# An antibody Fv against a Bacillota PC4 domain protein

The binder covered a helix and a short tail at the C-terminal end of the target, a surface of glutamates, small side chains and an arginine. The target was a transcriptional coactivator p15 (PC4) C-terminal domain-containing protein from Bacillota, possibly a single domain of it.

Target: MKDFSYEVTERIAVISRSADGKNTLELNRISYNGRPAKLDLRRWSREPGEEPRMHKGITLTDEEAAELGSVLVENRII

Starting design: VH: QVQLRESGPGLVKPSQTLSLTCTVSGDSITKRGQAWNWIRQRPGRGLEWIGYIFHNGMTTYNPSLRSRIAISLETAKNQLSLRLSSVSAADTAIYYCARLLFTKVGDRYYAGLDFWGQGTLVTVSS VL: DIQMTQSPSSLSASVGDRVTITCRASHNIGSYLNWYQQKPGKAPKLLIYAASTLQSGVPSRFSGSGSRTDFTLTISSLQPEDFAAYYCQQSKTKIDTFGQGTRLEIK

All structures and changes in binding described here were computed, and none was measured. Numbering is sequential along each chain and follows no antibody scheme.

In the starting model, the first baseline, heavy-chain R32 formed salt bridges with target E63 and E67, and heavy-chain H55 and N56 hydrogen-bonded to E67. Heavy-chain aromatic rings gathered around target V73, E74 and R76, while light-chain CDR-L3 met target N75 and R76.

## The heavy-chain loops around target E74

Heavy-chain F54→R with F102→L probably left the binder holding the target less tightly, according to the prediction. In the baseline, F54 had rested on target E74, and F102 on target V73, E74 and R76. Arginine can pair with glutamate, but the variant gave no reliable pose in which to look for that.

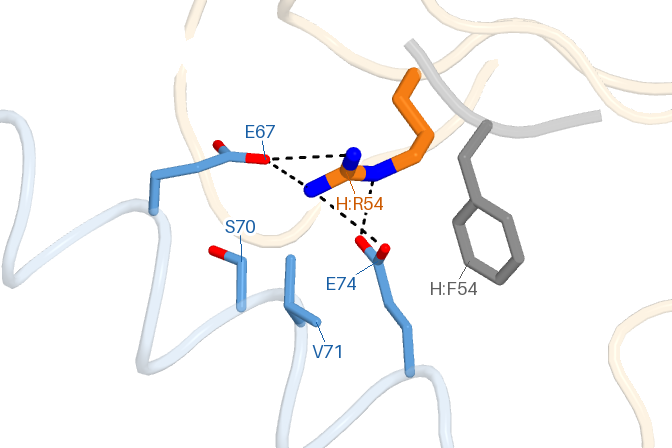
Heavy-chain F54→R near target E67, S70, V71 and E74, with the old side chain gray, the new one orange and target residues blue. The close-ups each come from a single predicted structure, whose polar contacts are dashed; the text follows the consensus of the predictions, so the two can differ.

If heavy-chain F54→W, N56→S, L100→I and Y109→R were made, the binder was expected to bind worse. N56 had hydrogen-bonded to target E67, and Y109 had covered target V73. A shorter serine and a charged arginine may have suited those partners poorly, though the new contacts could not be established.

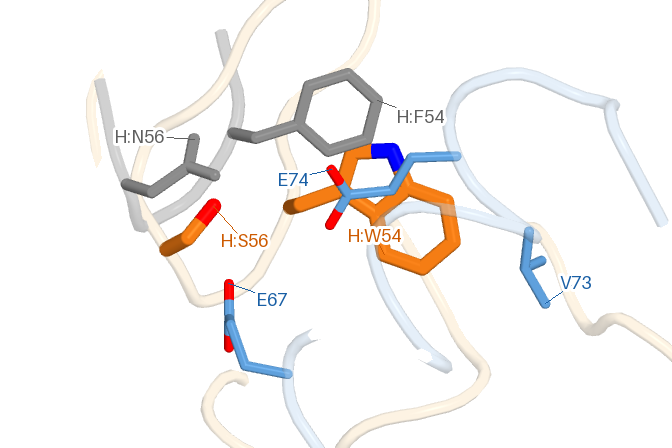
Heavy-chain F54→W and N56→S with target E67, V73 and E74.

Once heavy-chain G33→I, Q34→R, Y52→W and L100→D were made, the predicted interaction stayed about the same. I33 packed against target S70 and V73 but lacked glycine's backbone hydrogen bond to target E74. W52 likewise traded a hydrogen bond to target R76 for packing. R34 still only grazed E74, and D100 had no steady contact. Gains and losses may have cancelled, and the baseline was kept.

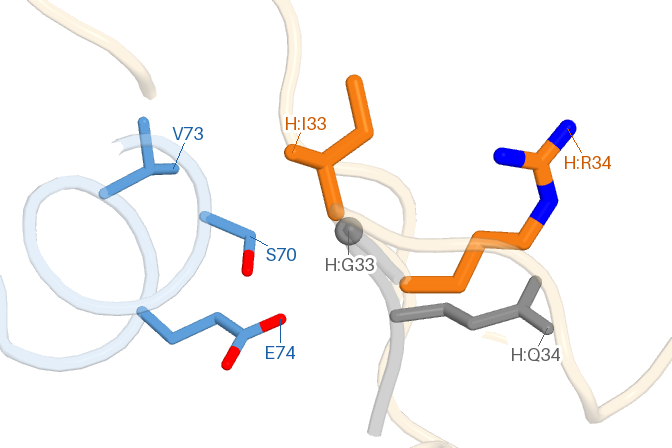
Heavy-chain G33→I and Q34→R with target S70, V73 and E74.

Predicted binding under heavy-chain R32→I, F54→L, L100→I and Y109→I was impaired. Isoleucine could not replace the salt bridges from R32 to target E63 and E67. That was a plausible cost, but the variant's placement was uncertain and no substitution could be singled out.

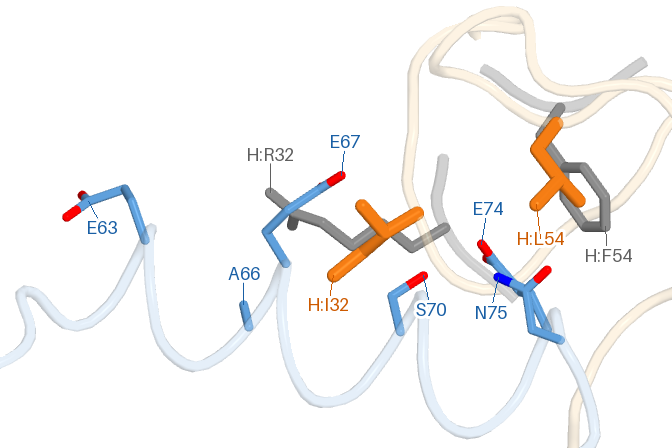
Heavy-chain R32→I and F54→L with target E63, A66, E67, S70, E74 and N75.

Heavy-chain F54→Y with G112→F probably left modelled binding about as tight as before. Tyrosine lay against target E74 as phenylalanine had, suggesting room for the hydroxyl, and position 112 made no lasting contact in either form. Neither substitution was carried forward.

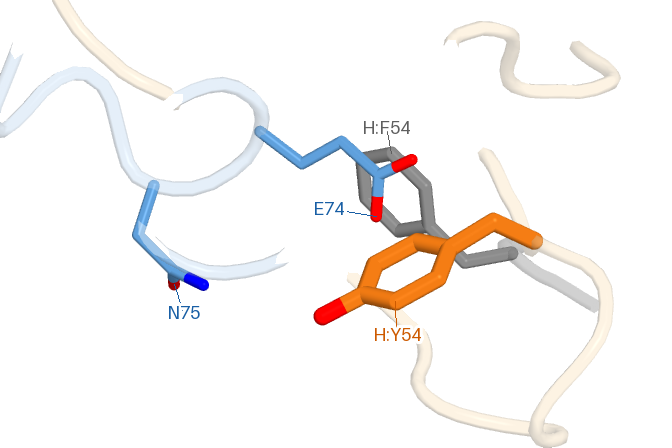
Heavy-chain F54→Y with target E74 and N75.

## CDR-H3, CDR-L3 and their neighbours at the target's tail

If heavy-chain R108→M and Y109→I were combined with light-chain K92→E and T93→F, worse binding was predicted. Heavy-chain Y109 had packed against target V73, and light-chain T93 had made a backbone hydrogen bond to target R76. The other replaced residues had only brushed the tail. No dependable complex emerged to show what survived.

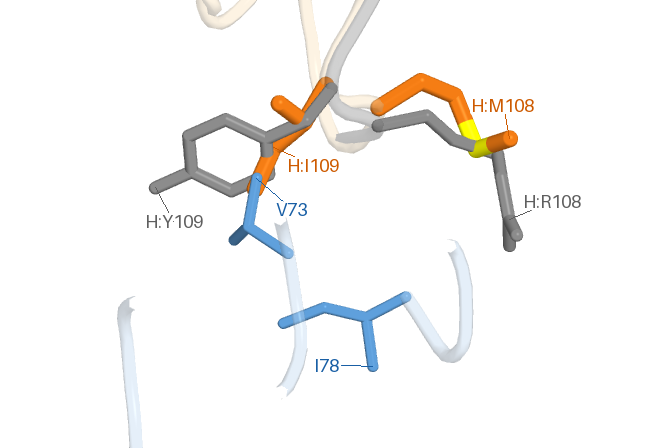
Heavy-chain Y109→I and R108→M, laid onto the baseline pose, with target V73 and I78.

Once heavy-chain Q34→F, Y52→F, F54→W and R108→H were made, the computed interaction was undermined. Y52 had hydrogen-bonded to target R76, and phenylalanine lacks the hydroxyl for that. Tryptophan also added bulk where F54 had met target E74. With the pose unresolved, these remained only possible causes.

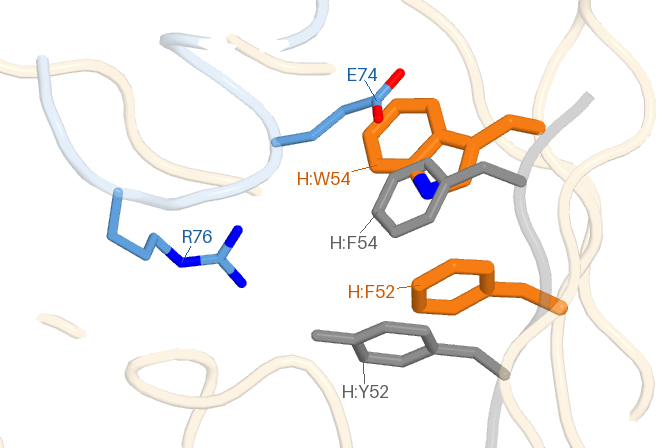
Heavy-chain F54→W and Y52→F with target E74 and R76.

Binding under heavy-chain L100→R, F102→W and R108→G with light-chain K94→L was predicted to suffer. Heavy-chain L100 had sat at the edge of target R76, where another arginine might be repelled. Light-chain K94 had packed against and hydrogen-bonded to target N75. The variant could not be placed firmly enough to check either site.

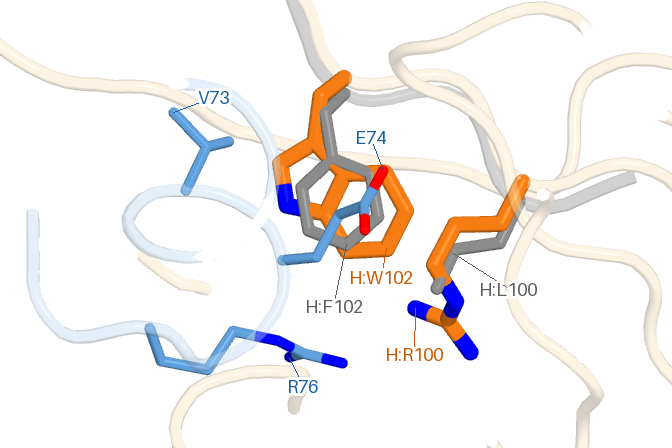
Heavy-chain F102→W and L100→R, laid onto the baseline pose, with target V73, E74 and R76.

Heavy-chain N56→I, L100→F and F102→P with light-chain T93→Y probably loosened binding, as modelled. The heavy chain gave up the N56 amide facing target E67 and the F102 ring spanning target V73, E74 and R76. Proline may also have reshaped CDR-H3, but no trustworthy pose was found.

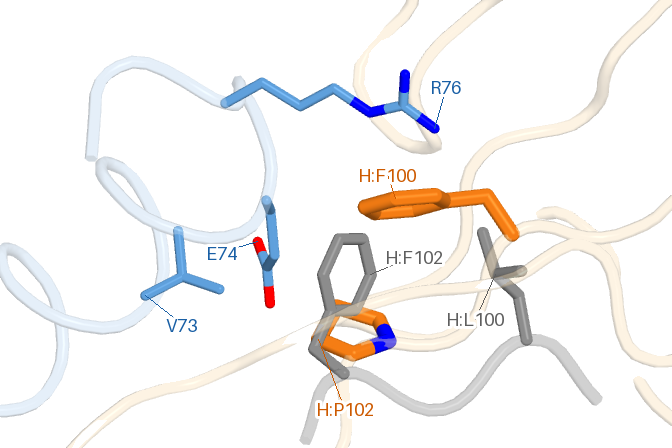
Heavy-chain F102→P and L100→F with target V73, E74 and R76.

If heavy-chain Y52→H and F102→I were made with light-chain S91→R and K92→H, the binder was expected to bind worse. Every replaced residue had bordered target R76, light-chain S91 through a backbone hydrogen bond. A new positive charge there may have been unfavorable, although the variant's contacts stayed undetermined.

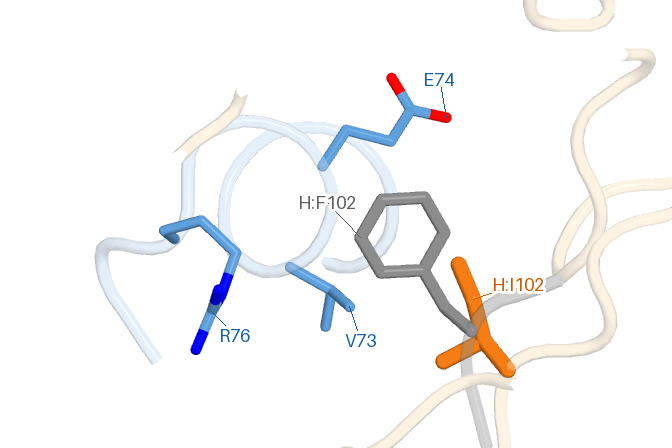
Heavy-chain F102→I with target V73, E74 and R76.

Once heavy-chain F54→W and Y109→L joined light-chain S91→Y and K92→E, the predicted interaction weakened. The original heavy-chain rings had lain on target E74 and V73, and the new arrangement was too uncertain to interpret. Every variant containing F54→W had fared worse, always alongside other substitutions. The starting design remained the baseline.

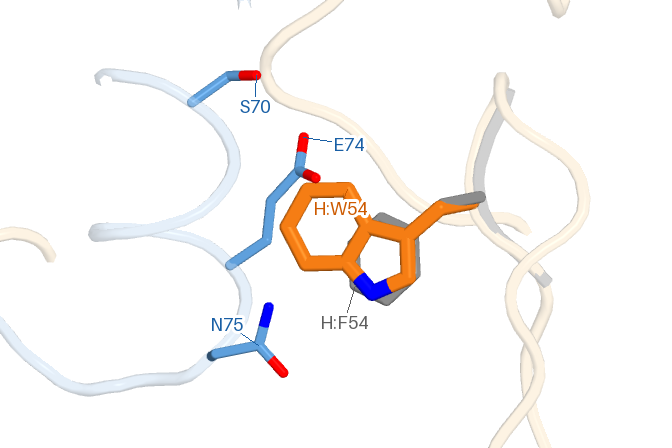
Heavy-chain F54→W, laid onto the baseline pose, with target S70, E74 and N75.

## CDR-H1 along the helix

Predicted binding under heavy-chain G33→Y and N56→R was greatly improved. Y33 packed against target S70 and V73 and, unlike the earlier isoleucine, kept the backbone hydrogen bond to target E74. R56 replaced a hydrogen bond to target E67 with packing and a salt bridge. Better coverage of the helix and charge pairing apparently outweighed a lost hydrogen bond from light-chain K94 to target N75. Neither substitution was tested alone, and both entered the new baseline.

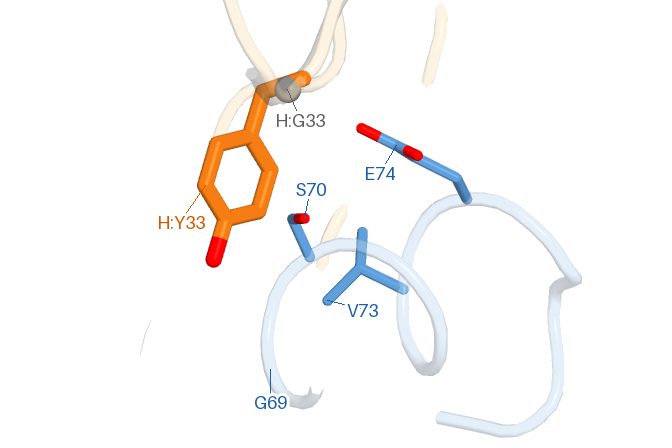
Heavy-chain G33→Y with target G69, S70, V73 and E74.

Heavy-chain R32→H with Y109→L probably left binding far less tight than in this baseline, by the prediction. H32 still lay against target A66, E67 and S70 and hydrogen-bonded to S70, but the salt bridges to E63 and E67 were gone. L109 met target I78 instead of V73. Heavy-chain Y33 lost its packing on target S70 and its backbone bond to target E74, and heavy-chain F102 also left E74, which heavy-chain M58 now touched. Lost charge pairing and these shifts may both have contributed.

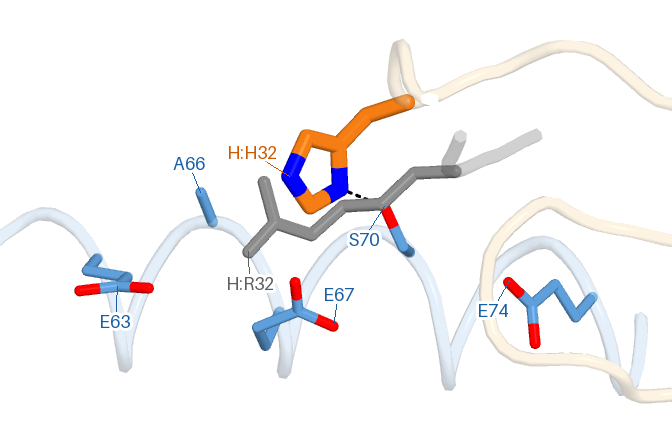
Heavy-chain R32→H with target E63, A66, E67, S70 and E74.

If heavy-chain R32→A, Y33→W and F102→Y were made with light-chain T93→N, far worse binding was predicted. Alanine offered neither arginine's charge nor its reach toward target E63 and E67, and the rings flanking target V73 changed too. Without a settled pose, the effects could not be separated. The baseline stood.

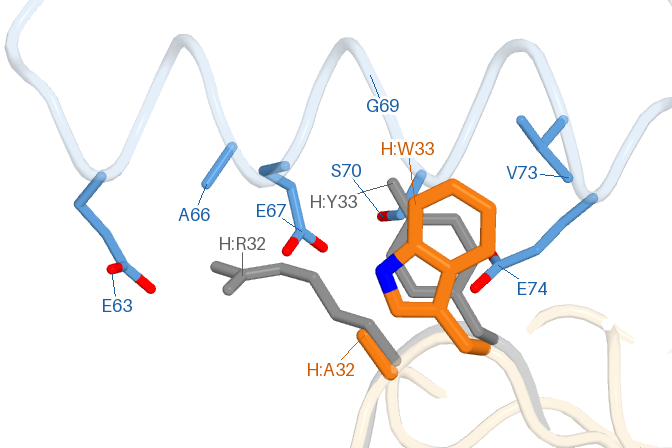
Heavy-chain Y33→W and R32→A, laid onto the baseline pose, with target residues including E63, E67, S70, V73 and E74.

## The loops beside target N75 and R76

Once heavy-chain I29→V and M58→Q were made with light-chain K92→Y and D96→E, the modelled interaction was strengthened. Light-chain D96 had scarcely reached target R76, whereas the longer glutamate formed a salt bridge. Heavy-chain Q58 hydrogen-bonded to target N75, where methionine had made no steady contact. Hydrogen bonds also appeared from heavy-chain H55 to target E67 and from light-chain S91 to target R76. Heavy-chain position 29 still lacked a stable contact, and light-chain position 92 still only skimmed R76. The new polar contacts were thus the likeliest explanation, and all four substitutions were kept.

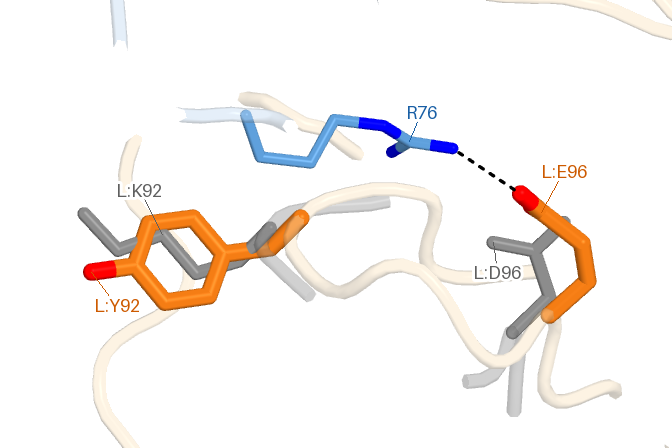
Light-chain D96→E and K92→Y with target R76.

## The whole interface

The best design carried heavy-chain I29→V, G33→Y, N56→R and M58→Q with light-chain K92→Y and D96→E. It was predicted to bind far better than the start, with moderate confidence in its interface.

Final design: VH: QVQLRESGPGLVKPSQTLSLTCTVSGDSVTKRYQAWNWIRQRPGRGLEWIGYIFHRGQTTYNPSLRSRIAISLETAKNQLSLRLSSVSAADTAIYYCARLLFTKVGDRYYAGLDFWGQGTLVTVSS VL: DIQMTQSPSSLSASVGDRVTITCRASHNIGSYLNWYQQKPGKAPKLLIYAASTLQSGVPSRFSGSGSRTDFTLTISSLQPEDFAAYYCQQSYTKIETFGQGTRLEIK

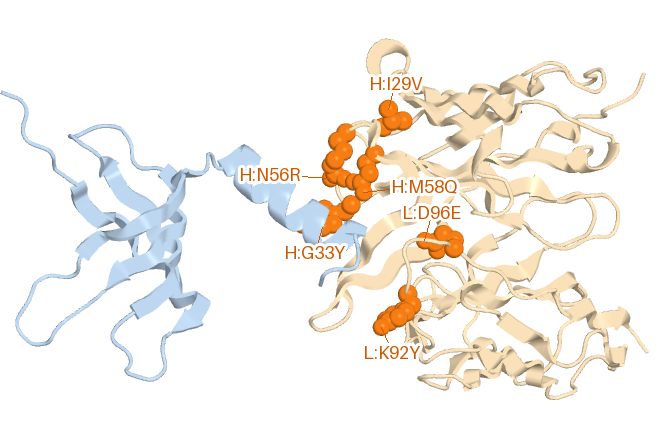
The final complex, with the target pale blue, the binder pale orange and side chains that differ from the start as orange spheres.

The predictions favored positive charge along the acidic helix. Heavy-chain R32 paired with target E63 and E67, and heavy-chain R56 ended up bridging target E67 and E74 while contacting S70 and V71. Around target V73 and E74, they favored aromatic rings: heavy-chain Y33 with its backbone bond intact, F or Y at 54, F102 and Y109. Toward the tail, they favored an amide at heavy-chain 58 for target N75 and a long acidic side chain at light-chain 96 for target R76, which light-chain S91 and T93 also held through backbone hydrogen bonds.

The predictions disfavored variants that replaced heavy-chain R32, F102 or Y109, put R, L or W at heavy-chain 54, or added arginine beside target R76. Because substitutions always came in groups, each positional preference remained an inference.